# Nanobody binding to a PRD domain-containing protein

The target is a PRD domain-containing protein from Vibrionaceae, possibly a single domain of it: MISQVAHDGTVKAVDLLVSEWQLDTSTEQLQMAMTHLARATDRILSDQPITQGLDEDILAEIISDDDFPVIQATNRQILGGFGIEQAPDAENTFFLSNLFSLYCAK

The starting nanobody, numbered sequentially rather than by an antibody scheme: QVQLQESGGGLVQAGGSLRLSCAASAAFSDILAFGWYRQAPGKERAAAAAAASGGATYAADSVKGRFTISRDNAKNTVYLQMNSLKPEDTAVYYCAALDRRGNGALYWGQGTQVTVSS

Backbone model:
């Protein structure tokens, strides 16, 4: 069960990604990424974030992508929709990884 | 909040080397990762190399084996060692820092010109 804030922010994120990245809402990839977003933000808002983030090799690869600035800007906009101004490192690295994967599939 | 200043660019002959530096105005302890990007005339900005805070590095395929990113935490400085330079490496090179605060705000330097003559 997720909070109303996590649900509402996730709906906004889906709307943004559909409008800006032309993503198909019926894909398993988008549904799984948004399920993770809702659960991860709910953890953050209840002060129970995960502590172990994405593998550092993978993070370096994501940051070395030409489109990373767009992906990071979108991540900040999405998290702002939940009222999250500073996501814990470990959670944030997975948000970035999921958005990177969605961007690559669009 | 984080200010980055690149230096070390210039004119170099093909096959030569340069080392770029990127000095930060504040301690690197709040930085999740650093990146070097470049923009050639008439081209979109492209990634060249990145380093995560734990030491993992990555270089784009076009520069792999020739460019090496490193850092000196005591000097709050990130480096890009560029070897075996080619005319197609001619670009403005930008340092970027992924701040772990502010949902990973991405800060950019002002850029330094690298020109490789044939």
């Amino acid at each position: 069960m997720i909070s109303q804030v996590a649900h509402d922010g996730t709906v906004k994120a889906v709307d943004l990604l559909v409008s800006e990245w032309q993503l198909d809402t019926s894909t398993e990839q988008l549904q799984m990424a948004m399920t993770h977003l809702a659960r991860a933000t709910d953890r953050i808002l209840s002060d129970q974030p995960i502590t172990q983030g994405l593998d550092e090799d993978i993070l370096a690869e994501i940051i070395s992508d030409d489109d990373f600035p767009v992906i990071q800007a979108t991540n900040r906009q999405i998290l702002g929709g939940f009222g999250i101004e500073q996501a814990p490192d470990a959670e944030n690295t997975f948000f970035l990884s999921n958005l990177f994967s969605l961007y690559c599939a669009k | 909040q984080v200010q980055l200043q690149e230096s070390g660019g210039g004119l170099v002959q093909a096959g030569g080397s340069l080392r770029l530096s990127c000095a930060a105005s504040a301690a690197f302890s709040d930085i999740l990762a650093f990146g070097w990007y470049r923009q050639a005339p008439g081209k979109e900005r492209a990634a060249a190399a990145a380093a995560a805070s734990g030491g993992a590095t990555y270089a784009a395929d076009s520069v792999k084996g020739r460019f090496t990113i490193s850092r000196d935490n005591a000097k709050n400085t990130v480096y890009l060692q560029m070897n075996s330079l080619k005319p197609e490496d001619t670009a403005v090179y930008y340092c970027a820092a992924l701040d772990r605060r502010g949902n990973g705000a991405l800060y950019w330097g002002q850029g330094t010109q690298v020109t490789v003559s044939s």

All structures and binding effects described here come from computation, and none has been measured in the laboratory.

## The CDR3 and CDR1 loops

With R101S in the binder's CDR3, predicted binding improves relative to the starting design, our initial reference. Arginine and serine both only graze target Q86, so the contacts at this position do not explain the gain. A long, charged side chain with so little to do may simply be dispensable. R101S is carried forward, and this variant becomes the reference on which further mutations are made.

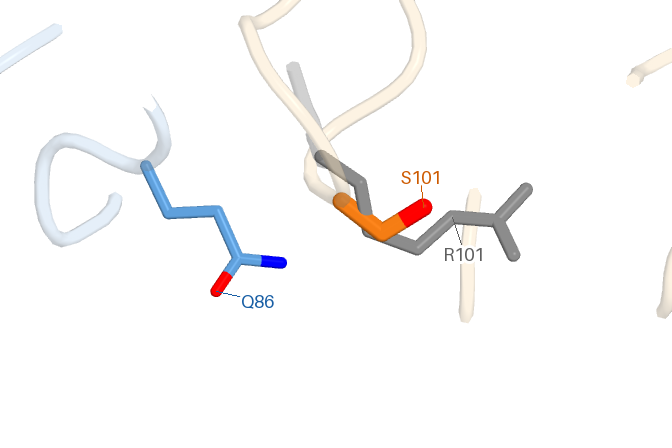
R101S beside target Q86, with the old side chain in gray, the new one in orange and the target's residues in blue. Here and below, any dashes link polar atoms that lie close in one sampled model; some don't hold up in repeat predictions, and the text doesn't count them.

Once L32Y in CDR1 and N103P in CDR3 are introduced, the nanobody is predicted to become a far weaker binder. In the reference, binder L32 rests on target L59 and T93, while binder N103 lies against target E85 and forms a backbone-to-backbone hydrogen bond with it. The variant cannot be placed reliably on the target. Tyrosine adds bulk and proline removes a backbone NH, so either mutation could be responsible.

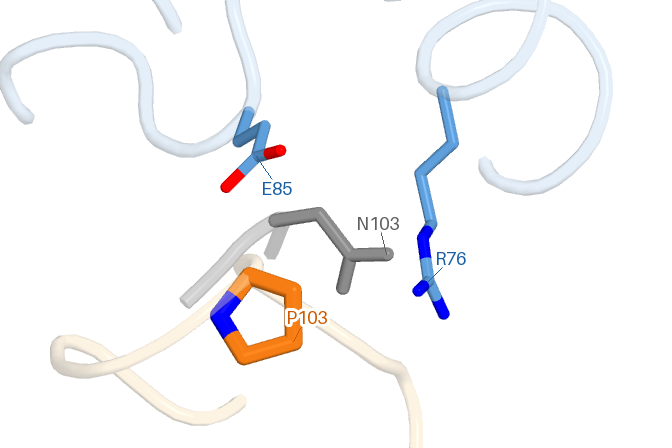
N103P with target R76 and E85.

Given G102H, the variant is expected to fall far short of the reference in binding. Binder G102 only brushes target E85 and Q86, whereas the histidine forms backbone hydrogen bonds to target R76 and Q86. The added bonds do not account for the loss. One possibility is that the loop depends on glycine's small size or backbone freedom.

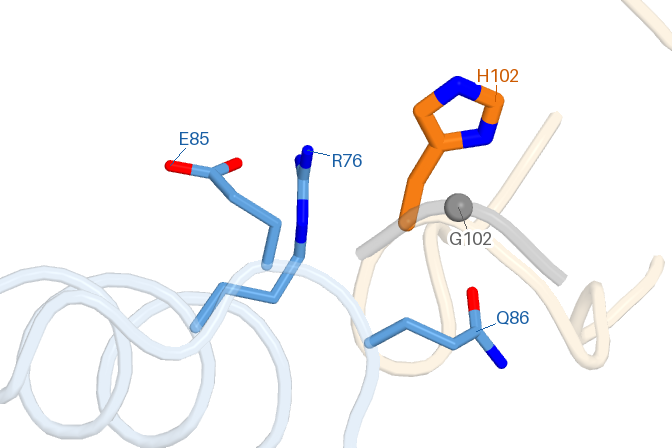
G102H among target R76, E85 and Q86.

The change A33G, in CDR1, is computed to be roughly neutral for binding. The alanine methyl group sits against target I63, which glycine hardly reaches. Elsewhere, binder A52 picks up target L59 and the backbone of binder N103 bonds to target R76, perhaps offsetting the lost packing. The reference keeps its alanine.

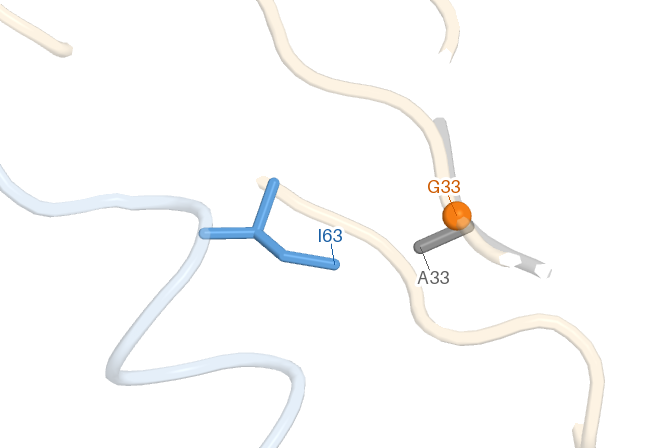
A33G next to target I63.

With A33P at the same position, predicted binding deteriorates sharply relative to the reference. Alanine's contact with target I63 cannot be compared with proline's, because the variant has no dependable bound model. Since glycine is tolerated, the likelier problem is proline's ring, which restricts the backbone and removes a hydrogen bond donor.

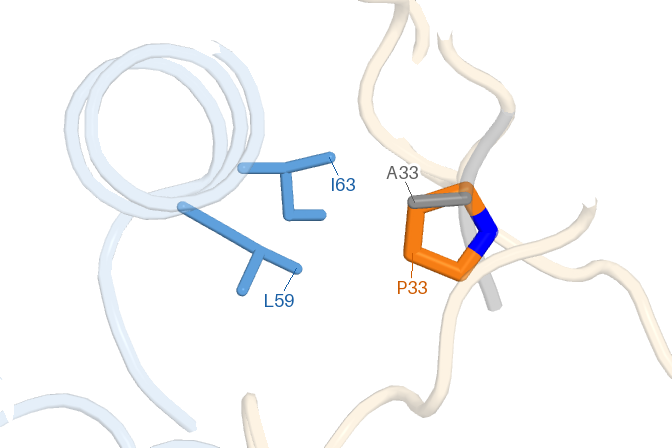
A33P laid onto the reference pose, with target L59 and I63.

## CDR3 against the target from F68 to Q86

Once G102S and N103W are introduced together, the modelled nanobody becomes a much weaker binder. Serine skims target E85 and Q86 much as glycine does. Tryptophan still lies against target E85, but the backbone hydrogen bond to that residue gives way to one with target R76. The two effects cannot be separated, although G102H suggests that replacing the glycine can be costly by itself.

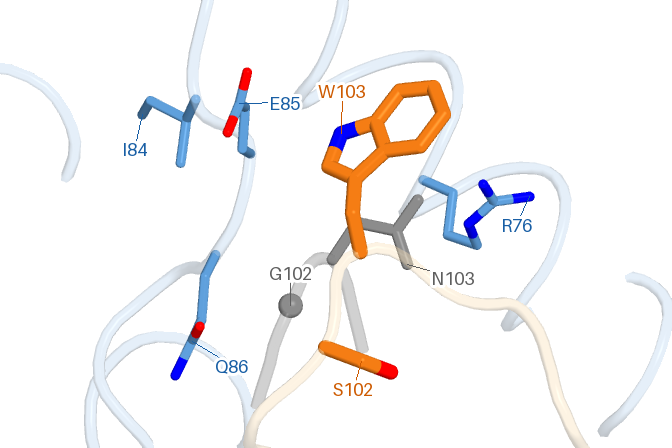
N103W and G102S with target R76, I84, E85 and Q86.

Given L98V, the variant is expected to bind far less well than the reference. Binder L98 packs against target F68 and Q72, and with valine there is no trustworthy placement of the nanobody. Both side chains are hydrophobic, but valine is shorter and branches closer to the backbone. This site therefore seems to need leucine's reach or shape as well as its nonpolar character.

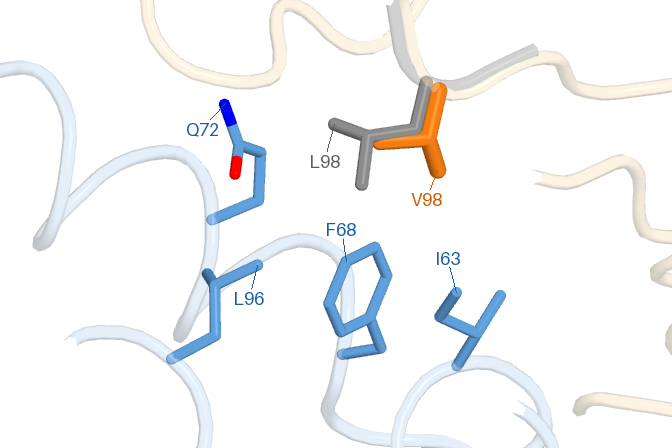
L98V with target I63, F68, Q72 and L96.

For G104A, the predicted verdict is about neutral for binding. The backbone hydrogen bond to target Q72 survives the added methyl group. Binder R100 and G102 gain backbone bonds to target Q86 and binder A105 meets target R76, while binder L32 loses target L59. These rearrangements bring no clear net benefit, and the mutation is not kept.

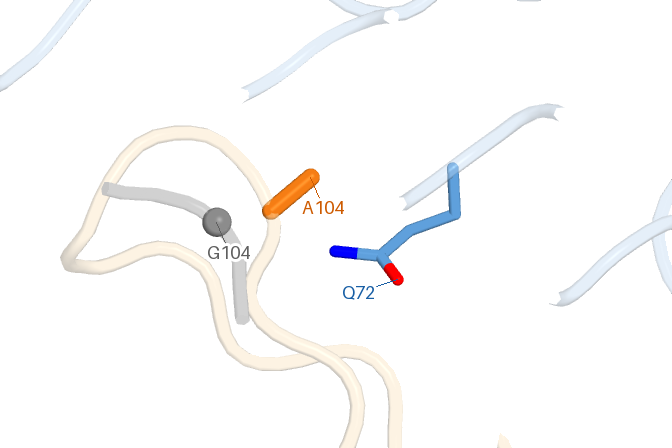
G104A beside target Q72.

With L98V and G102N combined, predicted binding deteriorates greatly relative to the reference. The pair alters both the leucine that rests on target F68 and Q72 and the glycine near target E85 and Q86, and no convincing complex emerges. L98V alone already causes a large loss, so we learn little about the asparagine except that it offers no rescue.

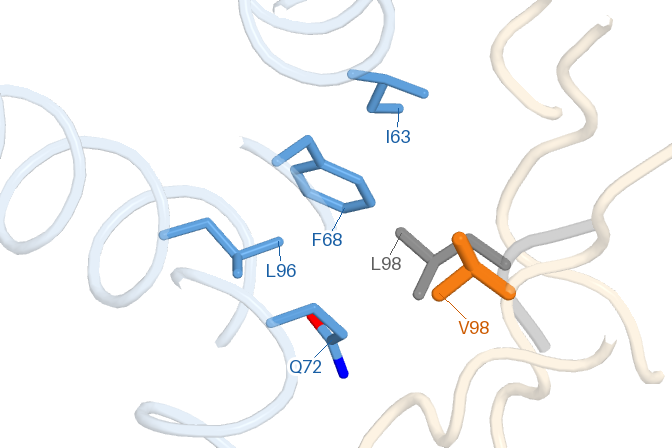
L98V from the double mutant, with target I63, F68, Q72 and L96.

## The CDR2 and CDR3 loops

Once S53F in CDR2 and L106G in CDR3 are introduced, the nanobody is predicted to bind far more weakly. In the reference, binder S53 makes only glancing contact with target E56, while binder L106 covers target F68 and P69. The variant's position on the target is uncertain. Removing the leucine plausibly costs hydrophobic packing, but a bulky phenylalanine near an acidic residue could also contribute.

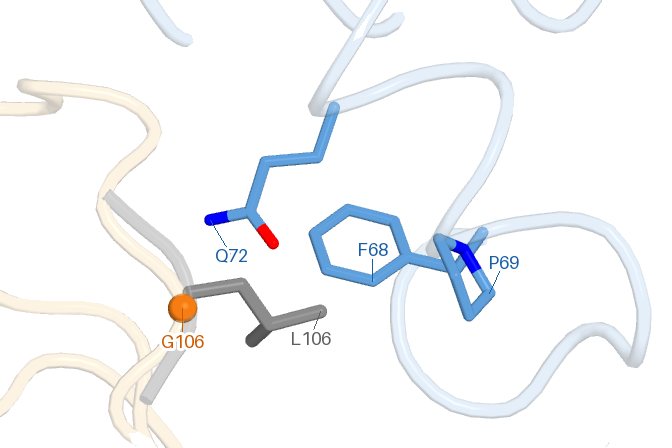
L106G with target F68, P69 and Q72.

Given N103V, the variant is expected to roughly equal the reference in binding. Valine loses the backbone hydrogen bond with target E85 but still lies against that residue, and it also reaches the hydrophobic target residues L79 and I84. Nonpolar packing appears to substitute for a polar interaction. Asparagine is thus not essential here, though it stays in the reference.

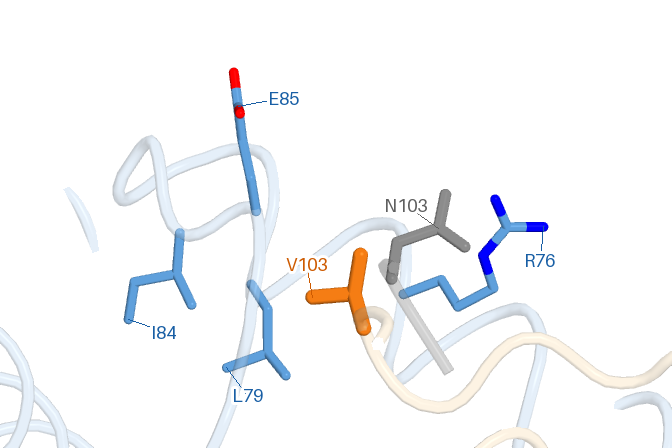
N103V among target R76, L79, I84 and E85.

The change G102T is computed to be destabilizing for binding. Threonine adds a faint contact with target R76 to the faint ones that glycine makes with E85 and Q86. Binder N103 gains a backbone bond to target Q72, and binder A105 settles on target R76. As with histidine, extra contacts accompany a poorer result, though the loss is smaller. Both single mutations suggest a loop that prefers no side chain here.

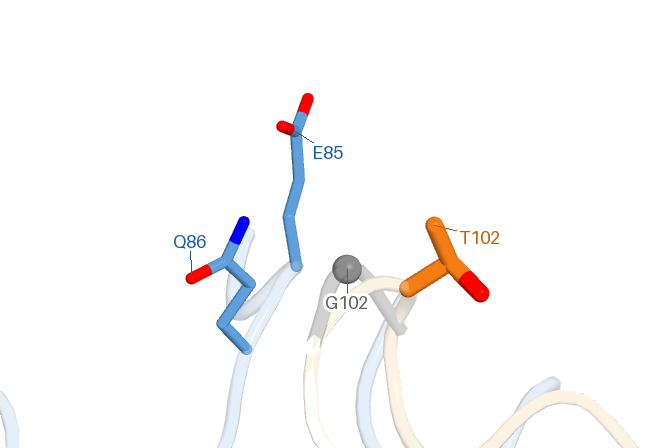
G102T near target E85 and Q86.

## CDR2 along the target helix from E56 to S64

With S53P, predicted binding deteriorates steeply relative to the reference. Proline presses on target E56, which serine scarcely meets. Farther away, binder L32 trades target L59 for D89, and binder N103 gains a backbone bond to target Q72. The closer local contact does not explain the loss, but the distant changes suggest that a constrained CDR2 may alter how the nanobody sits.

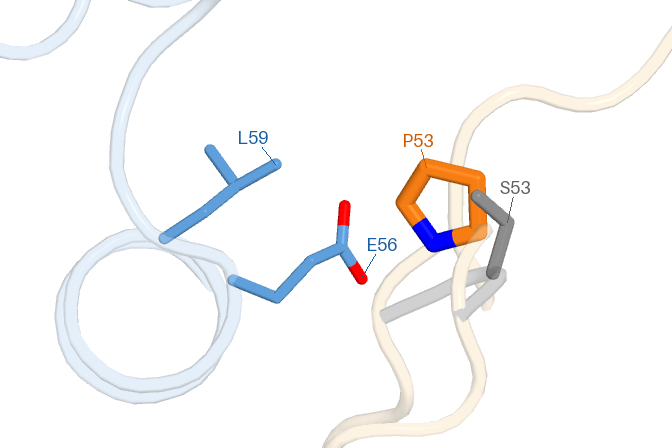
S53P with target E56 and L59.

Once Y58K is introduced, the nanobody is predicted to become a tighter binder. Lysine lies along target A60, E61 and S64, just as tyrosine does, and binder A52 gains contact with target L59. Lysine's carbon chain can preserve packing while its positive charge may suit this acidic helix, although no salt bridge is seen. Y58K joins R101S in the reference.

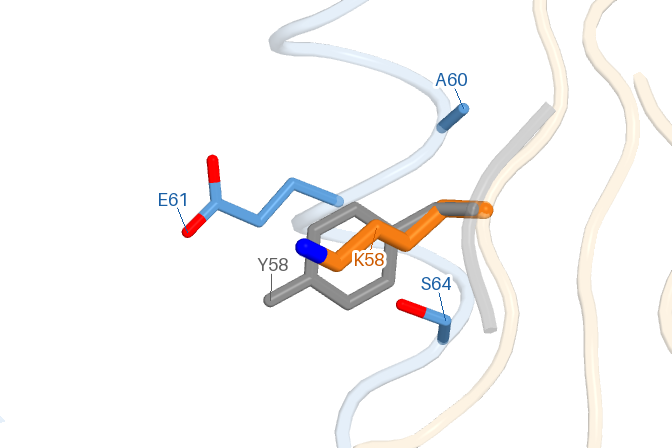
Y58K against target A60, E61 and S64.

Given A52V in CDR2 and D99E in CDR3, the variant is expected to surpass the reference in binding. Where alanine packs only against target L59, valine spans E56, L59 and A60. Binder A50 also gains target A60 and the backbone of binder S101 bonds to target D89, while binder A33 loses target I63.

Neither aspartate nor glutamate at binder position 99 keeps a steady contact with the target. Fuller packing by valine is therefore the more visible explanation, but an indirect effect of D99E on CDR3 cannot be excluded. Both mutations enter the reference.

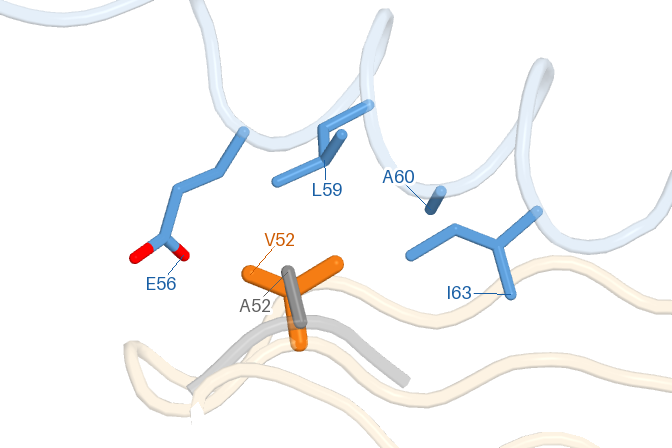
A52V with target E56, L59, A60 and I63.

## Hydrophobic contacts of CDR3 and CDR2

For L106V, the predicted verdict is destabilizing for binding. Leucine rests on target F68 and P69, whereas valine keeps F68 and exchanges P69 for Q72. Binder S101 gains a hydrogen bond to target D89, and binder A50 loses target A60. The longer leucine probably fits the adjacent phenylalanine and proline rings better, and it is retained.

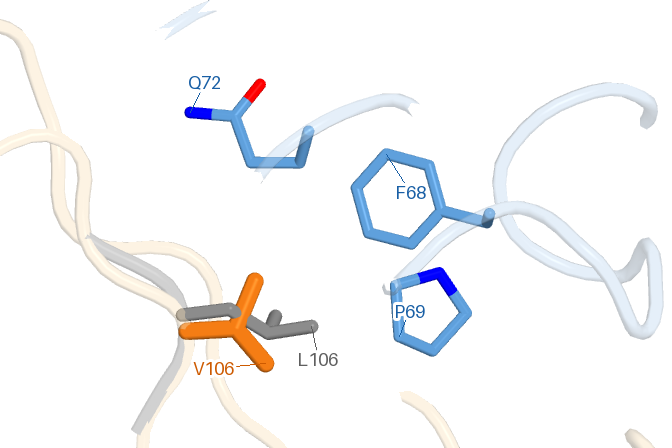
L106V with target F68, P69 and Q72.

With V52L, predicted binding deteriorates relative to the reference. Leucine touches the same target residues as valine, namely E56, L59 and A60, but binder L32 loses target L59 and binder A50 loses target A60. The larger side chain may hold its neighbors away from the helix without finding any new partner. Valine stays.

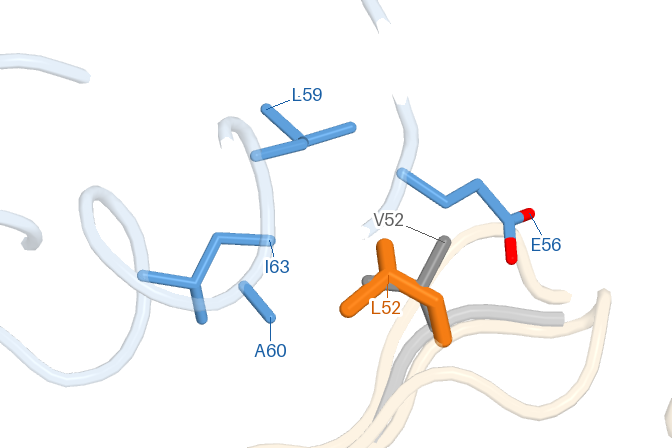
V52L with target E56, L59, A60 and I63.

## The interface as a whole

The best design carries A52V, Y58K, D99E and R101S. It is predicted to bind far better than the starting nanobody, and its interface is modelled with confidence.

Its sequence is: QVQLQESGGGLVQAGGSLRLSCAASAAFSDILAFGWYRQAPGKERAAAAAAVSGGATKAADSVKGRFTISRDNAKNTVYLQMNSLKPEDTAVYYCAALERSGNGALYWGQGTQVTVSS

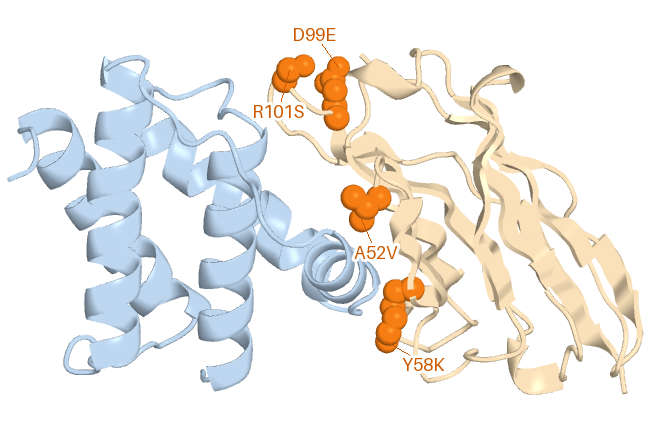
The whole final complex, with the target in pale blue, the binder in pale orange and the side chains that differ from the start as orange spheres.

Along the target helix from E56 to S64, the predictions favor compact nonpolar side chains and one positive charge. Binder A50, V52 and A56 supply packing, the G54 backbone bonds to target E56, and lysine is preferred over tyrosine at position 58. Valine does better than leucine at position 52, although its advantage over alanine is seen only together with D99E.

Around target F68, P69 and Q72, the predictions favor leucine at binder positions 98 and 106. The binder's framework also contributes, with Y37, R45 and W108 against target P69 and A47 along target S64 to D66. Binder R100 forms a salt bridge with target D89, and serine is preferred over arginine beside it at position 101. The framework residues and R100 are never mutated, so their importance is inferred from contacts alone.

Binder positions 33, 103 and 104 tolerate glycine, valine and alanine respectively, without clear gain. The predictions argue against proline at 33 or 53, against shortening the leucines at 98 and 106, and against replacing G102, even when the replacement adds hydrogen bonds. They favor a binder that fits the acidic helix closely, covers the neighboring hydrophobic patch and keeps glycine at position 102.